Q: Which surface of the target does this antibody Fv cover?

A: The target is a bacterial rhodanese domain protein, and the Fv covers two helical stretches and the loops beside them. Every structure and every effect on binding discussed here is computed rather than measured.

Q: Here is the target: MDHSPGFLKIVNEAQPRVKEITIEQARERLAKNPKAVLIDVREDSEWQKGHAAEAMHLGKGILERDIEKAIPDQNTELIMYCGGGFRSIMSADNAQKMGYKNVYSLAGGYKAMLQGQWPMKT

And the starting Fv: VH: EVQLVQSGAEVKKPGESLKISCKGSGYNFARIYIGWVRQMPGKGLEWMGIIYPKASVIRYSPSFQGQVTISADKSITTAYLQWSSLKASDTAMYYCARPLFVGGHALEYWGQGTLVTVSS VL: DIVMTQTPLSSPVTLGQPASISCRSSQSLLQSNGGYYLSWLQQRPGQPPRLLIYYASTRASGVPDRFSGSGAGTDFTLKISRVEAEDVGVYYCMQVFQLPKTFGGGTKVEIK

Backbone model:
Amino acid sequence: MDHSPGFLKIVNEAQPRVKEITIEQARERLAKNPKAVLIDVREDSEWQKGHAAEAMHLGKGILERDIEKAIPDQNTELIMYCGGGFRSIMSADNAQKMGYKNVYSLAGGYKAMLQGQWPMKT
Amino acid sequence: EVQLVQSGAEVKKPGESLKISCKGSGYNFARIYIGWVRQMPGKGLEWMGIIYPKASVIRYSPSFQGQVTISADKSITTAYLQWSSLKASDTAMYYCARPLFVGGHALEYWGQGTLVTVSS
Amino acid sequence: DIVMTQTPLSSPVTLGQPASISCRSSQSLLQSNGGYYLSWLQQRPGQPPRLLIYYASTRASGVPDRFSGSGAGTDFTLKISRVEAEDVGVYYCMQVFQLPKTFGGGTKVEIK
Repeated sequence: MDHSPGFLKIVNEAQPRVKEITIEQARERLAKNPKAVLIDVREDSEWQKGHAAEAMHLGKGILERDIEKAIPDQNTELIMYCGGGFRSIMSADNAQKMGYKNVYSLAGGYKAMLQGQWPMKT
Repeated sequence: EVQLVQSGAEVKKPGESLKISCKGSGYNFARIYIGWVRQMPGKGLEWMGIIYPKASVIRYSPSFQGQVTISADKSITTAYLQWSSLKASDTAMYYCARPLFVGGHALEYWGQGTLVTVSS
Repeated sequence: DIVMTQTPLSSPVTLGQPASISCRSSQSLLQSNGGYYLSWLQQRPGQPPRLLIYYASTRASGVPDRFSGSGAGTDFTLKISRVEAEDVGVYYCMQVFQLPKTFGGGTKVEIK
């Protein structure tokens, strides 16, 4: 998918504030911290076609409205993914602005997770 | 320290059922793939399949699909390999193995093996 | 399925001399992250397999530096710079690039 210049501009502005990790690093973090939460920030239609088996769905469009109810402890380690790793940079940046201290964006997103044989569900 | 401890050797007759086990300790069992590898007497290694225990996501090698059942019980950190009706050709050493976090699923931790002998 | 072909089948070596084992895959093992998803295992007589090398060239924890891996694309090599008595066993390459995961046929290293 080719991303528009305006979208890339705001992603690039947020990116230095966001910690990015690989799919292997995300697997290690989830395995070592049972309280860490994997968050799929994609749309409902993307989620319904397949998603990471242990993910919580919290779409980018409603993230800021709903995240505090879903995950009240702001010390919770969060790993956010989208389709290709761009939308999740924006989501991670906003979660950090809201006070979440341990937030990561998964580089390469759902596409990289599929290539890396991540456990999946429908 | 990560350990994989397998159940003991089995001597069976064709047609009997069997369930062998692999108990994992020293890591978050539920959130890491664990798999099974067969080694027939005097032969090489064959990948049978894997399970992700937390979500019960299972993938079989096509050669073993429908031939065995892989399962896990997270509450006792144990993976299983199971036959409903053993054949003489199932005589082999069976290993459980767990991948690294990095290295693209390279199998770093191995159980000691369970020898299964099926003879008429 | 990715076919893994190892050569030689048997590698008798004199103690202290090098050994070289070749592994060829039926397709590239390069992932989009730049890693080669090829590992090497050692199986000493009567023991379970042991991981030696992953990512084609990275030694696993506790593996002596006389073991080295190299290669790219479809062609990979395991070298033992100076074979010791404890290196006797069968060596397997394994692709972890895609499911089903597959092994090479093995190479027996023995002292002549």

How are residues named?

A: H: marks the heavy chain, L: the light chain, and target residues have no prefix. Numbering is sequential along each chain. Each step mutates the incumbent, the best design so far, and is compared with it.

Q: The first step is H:F101→N, in CDR-H3, where the phenylalanine lies against R27, E28 and A31. What happens?

A: Predicted binding is much weaker, and the variant cannot be placed reliably. A small amide probably cannot cover the target helix as the ring does.

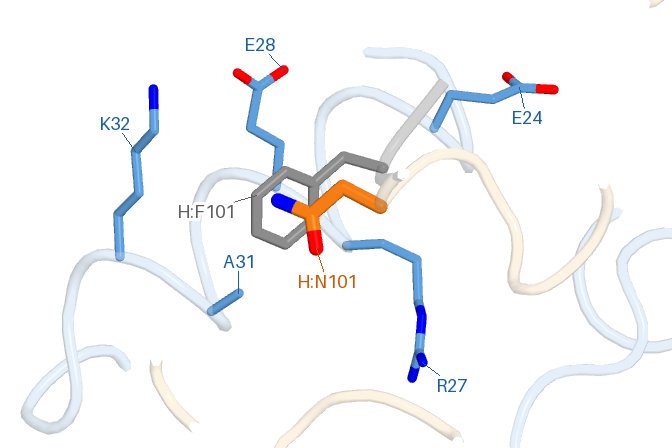
H:F101→N near R27, E28 and A31, with the old side chain gray, the new one orange and target residues blue. In every panel, a dashed line is a polar contact in that particular model; the text follows the consensus of the predictions, so the two can differ.

Q: What about H:F101→E, facing the same residues?

A: It is a poorer predicted binder, with an uncertain placement. Glutamate could in principle pair with R27, but it gives up the ring and brings negative charge near E28.

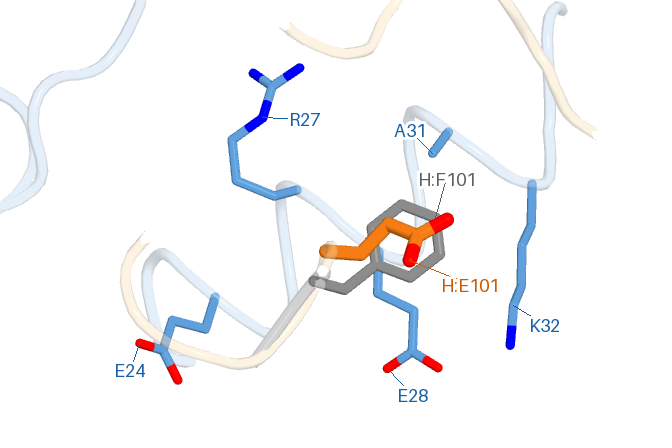
H:F101→E beside R27, E28 and A31.

Q: In CDR-H1, H:I32 touches A31. How does H:I32→L fare?

A: The predicted effect is strongly negative, and no dependable complex emerges. Leucine is the same size but branches farther from the backbone, so shape may matter here.

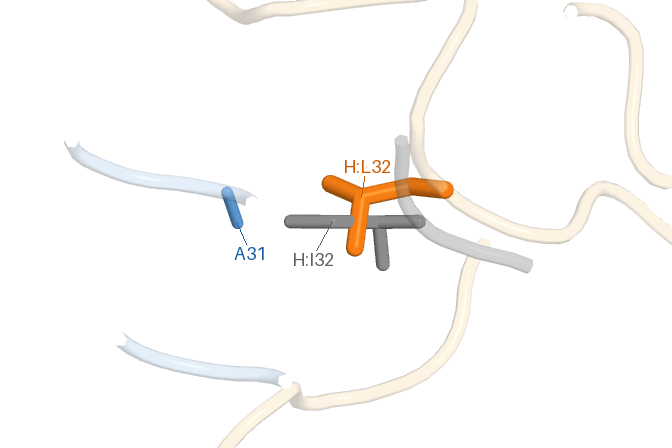
H:I32→L next to A31.

Q: And H:F101→Y, adding a hydroxyl to the ring over R27, E28 and A31?

A: This is a better predicted binder and becomes the incumbent. Tyrosine rests against E28, A31 and K32, while H:V102 gains contact with E28. Taken with the asparagine and glutamate results, this suggests that the helix favors an aromatic ring, with a polar tip suiting its charged surroundings.

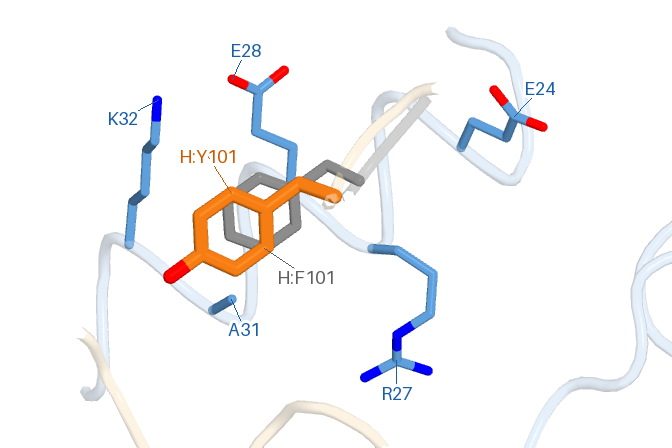
H:F101→Y with R27, E28, A31 and K32.

Q: The backbone of H:G104 hydrogen-bonds to E24. What does H:G104→P do?

A: It makes predicted binding far weaker and leaves the complex unresolved. Proline lacks a backbone NH to donate and restricts the loop's shape, either of which could disturb the hold on E24.

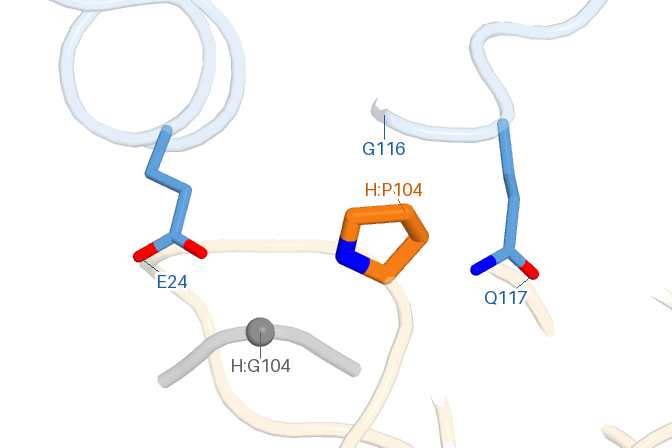
H:G104→P overlaid on the incumbent's pose, near E24, G116 and Q117.

Q: Next is H:G103→Y/L:Q31→N. The glycine's backbone bonds to E24, and the CDR-L1 glutamine touches Q115 and bonds to its backbone. What is the result?

A: The pair gives a much poorer predicted binder, without a trustworthy structure. Tyrosine may crowd the loop, or the shorter asparagine may fall short of Q115, but their effects cannot be separated.

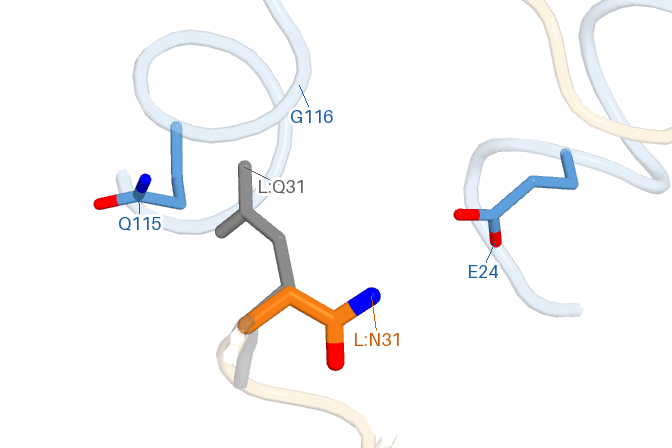
L:Q31→N, with E24, Q115 and G116 drawn.

Q: What if H:G104→D replaces the other glycine bonded to E24?

A: Predicted binding is far weaker, and the new contacts are uncertain. Aspartate may repel E24. Since proline also fares badly, the loop may simply need glycine's small size and flexibility.

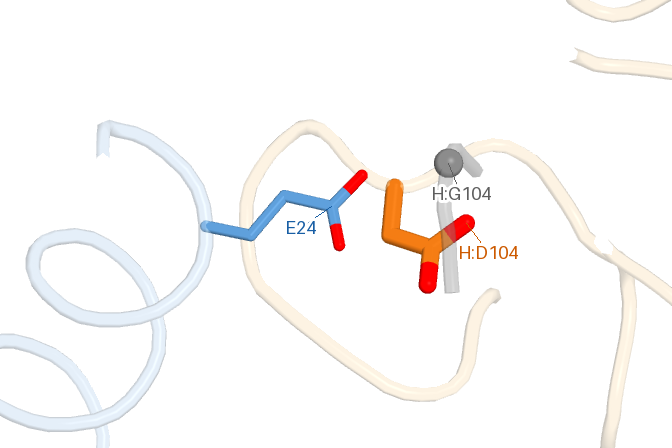
H:G104→D overlaid on the incumbent's pose, beside E24.

Q: In CDR-H2, H:Y52 now hydrogen-bonds to R27 and E54 and lies against both, as well as P119. How about H:Y52→W?

A: The predicted effect is large and negative. No reliable placement shows why, though tryptophan is bulkier and lacks tyrosine's hydroxyl.

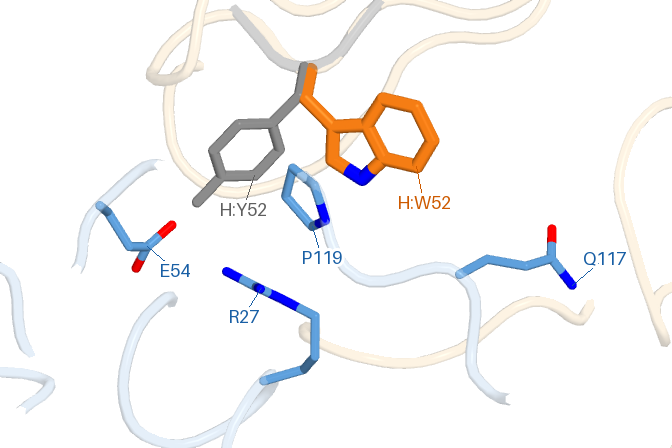
H:Y52→W overlaid on the incumbent's pose, among R27, E54 and P119.

Q: L:Y37, in CDR-L1, hydrogen-bonds to E24. What follows from L:Y37→K?

A: A far poorer predicted binder, whose position on the target is unclear. Lysine complements the charge of E24, but its flexible chain probably cannot replace a ring that holds a donor in place.

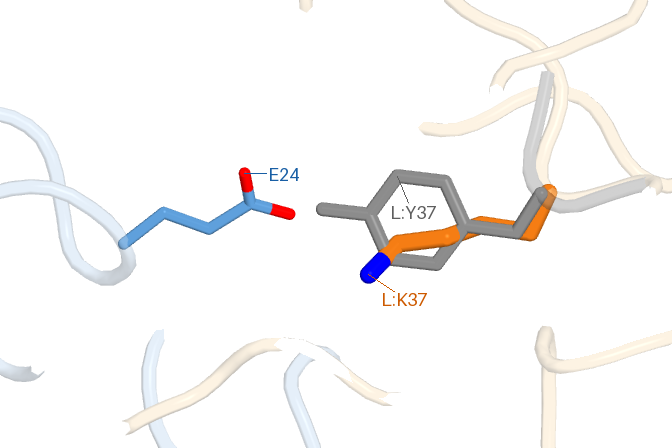
L:Y37→K overlaid on the incumbent's pose, near E24.

Q: H:K54, in CDR-H2, only grazes the target's E54. What does H:K54→A bring?

A: Predicted binding is much stronger, making this the incumbent. Alanine also just brushes E54, but the backbone of neighboring H:A55 gains a hydrogen bond to K121. Removing a long, positive side chain may let the loop approach that target lysine.

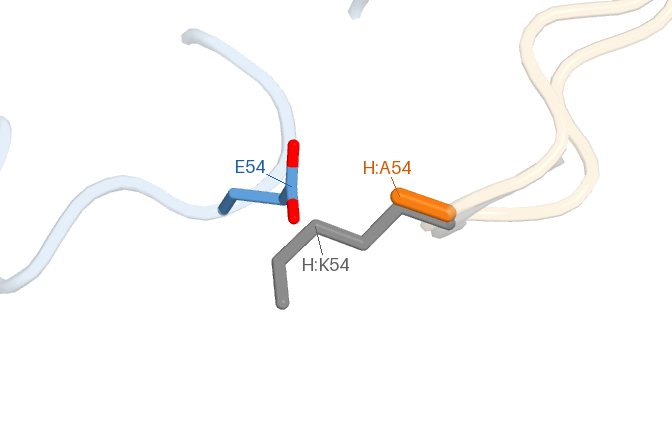
H:K54→A beside the target's E54.

Q: Then comes H:Y101→F/H:G103→P. The tyrosine covers E28, A31 and K32, and the glycine bonds to E24. How does it compare?

A: The predicted effect is strongly negative. Phenylalanine keeps those contacts, proline meets Q117, and H:R31 gains a backbone bond to R27. However, E24 loses its bonds to H:G103, H:G104 and L:Y55, and the H:A55 bond to K121 disappears. Proline's missing NH is a plausible cause, though the step also undoes the favorable tyrosine mutation.

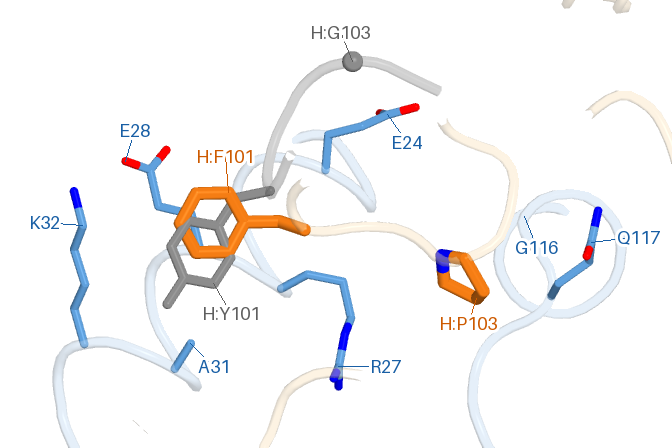
H:Y101→F/H:G103→P with E24, E28, A31, K32 and Q117.

Q: In CDR-L3, L:F97 bonds to Q117 through its backbone. What happens with L:F97→K?

A: It is a much poorer predicted binder. The backbone bond survives, so the contacts do not explain the result. The ring may help support the loop.

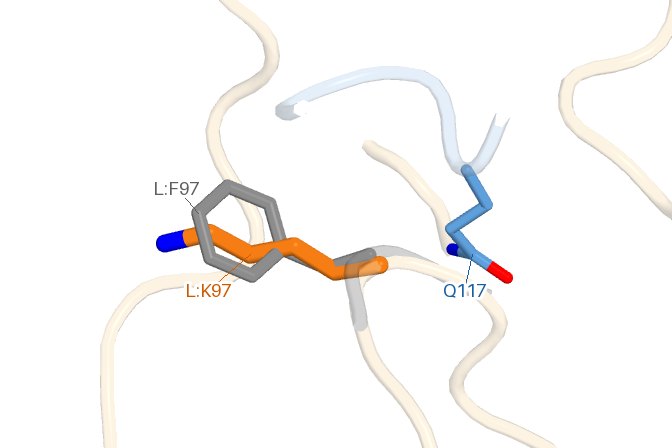
L:F97→K next to Q117.

Q: H:H105 touches Q117 and bonds to the backbone of G116, while the backbone of L:V96 bonds to Q117. What about H:H105→N/L:V96→T?

A: Predicted binding is stronger, and both mutations enter the incumbent. The two old bonds go, with asparagine only skimming E24, G116 and Q117, and threonine skimming Q117. Elsewhere, H:R31 gains a backbone bond to R27, H:V102 reaches Q25, and L:Q31 gains a bond to Q115. The interface may settle differently, but neither mutation can be credited alone.

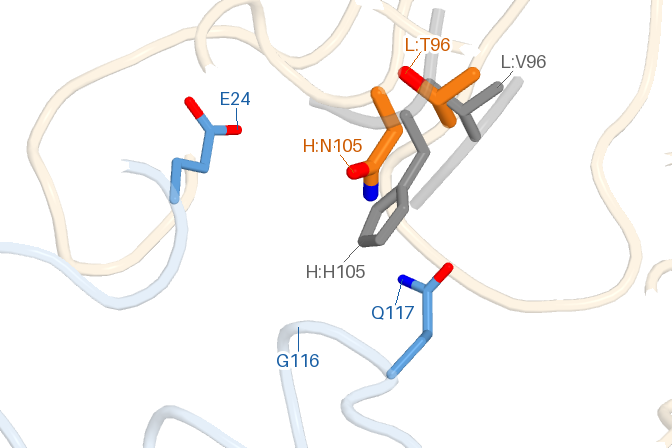
H:H105→N/L:V96→T near E24, G116 and Q117.

Q: In this incumbent, H:Y52 still bonds to R27 and E54 and touches P119. How does H:Y52→W fare here?

A: Predicted binding is again far weaker. Tryptophan keeps only the P119 contact, and H:Y33 loses its hold on both Q117 and P119. The larger ring seems to sacrifice tyrosine's bonds and displace a neighbor.

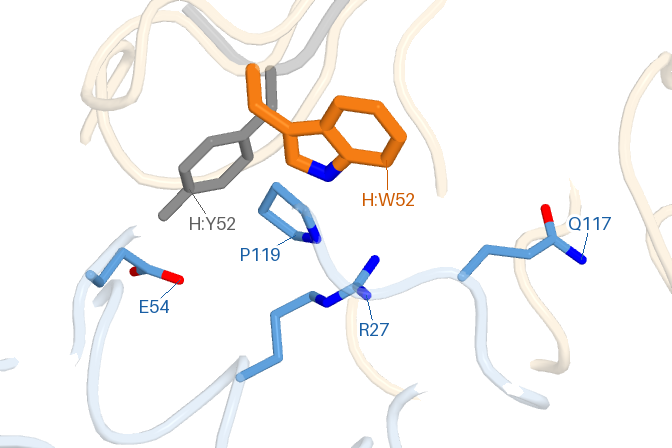
H:Y52→W among R27, E54, Q117 and P119.

Q: H:Y33, in CDR-H1, bonds to the backbone of Q117 and leans on P119. What does H:Y33→F do?

A: The predicted effect is negative. The ring still meets P119, but the hydrogen bond is gone and H:V102 loses contact with Q25. The hydroxyl probably helps anchor this part of the interface.

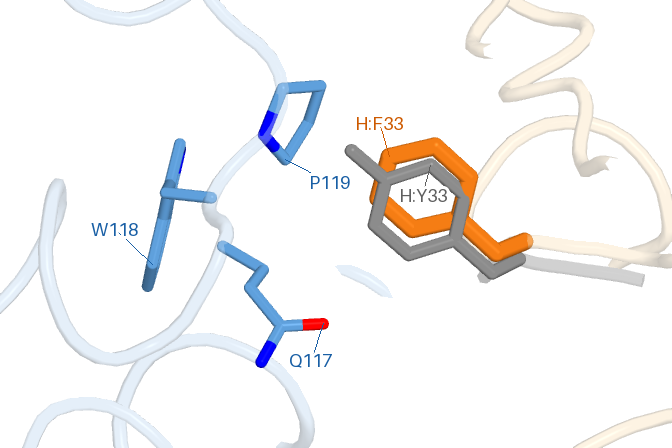
H:Y33→F beside Q117, W118 and P119.

Q: Which design ranks highest overall?

A: The one carrying H:K54→A/H:F101→Y/H:H105→N/L:V96→T. It is a far better predicted binder than the start, and its interface is modelled with confidence.

Its sequence is: VH: EVQLVQSGAEVKKPGESLKISCKGSGYNFARIYIGWVRQMPGKGLEWMGIIYPAASVIRYSPSFQGQVTISADKSITTAYLQWSSLKASDTAMYYCARPLYVGGNALEYWGQGTLVTVSS VL: DIVMTQTPLSSPVTLGQPASISCRSSQSLLQSNGGYYLSWLQQRPGQPPRLLIYYASTRASGVPDRFSGSGAGTDFTLKISRVEAEDVGVYYCMQTFQLPKTFGGGTKVEIK

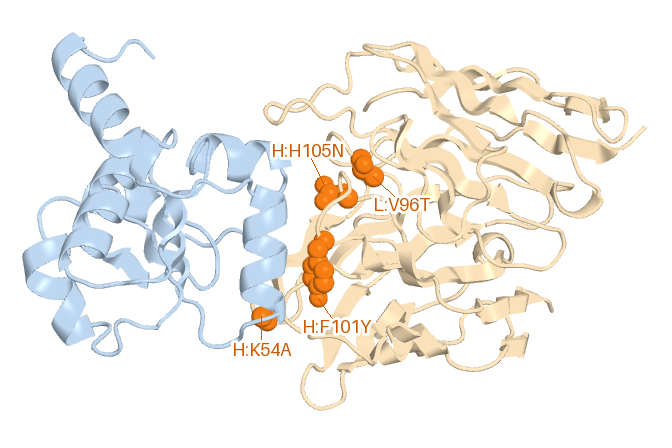
The whole final complex, with the target pale blue, the binder pale orange and side chains that differ from the start as orange spheres.

Q: So what does this target want from a binder?

A: The predictions favor surrounding E24 with hydrogen-bond donors: the backbones of H:G103 and H:G104, and the hydroxyls of L:Y37 and L:Y55. They also favor heavy-chain tyrosines, with H:Y101 over E28, A31 and K32, H:Y52 bridging R27 and E54, and H:Y33 at Q117 and P119. H:R31 adds a salt bridge to E54, and the light chain holds Q115 and Q117. Small H:A54 is preferred to lysine, and H:N105 and L:T96 are favored as a pair.

The predictions argue against replacing those glycines, swapping interface rings for charged or small polar side chains, and enlarging H:Y52. Even mutations that look conservative, such as H:I32→L and H:Y33→F, weaken predicted binding.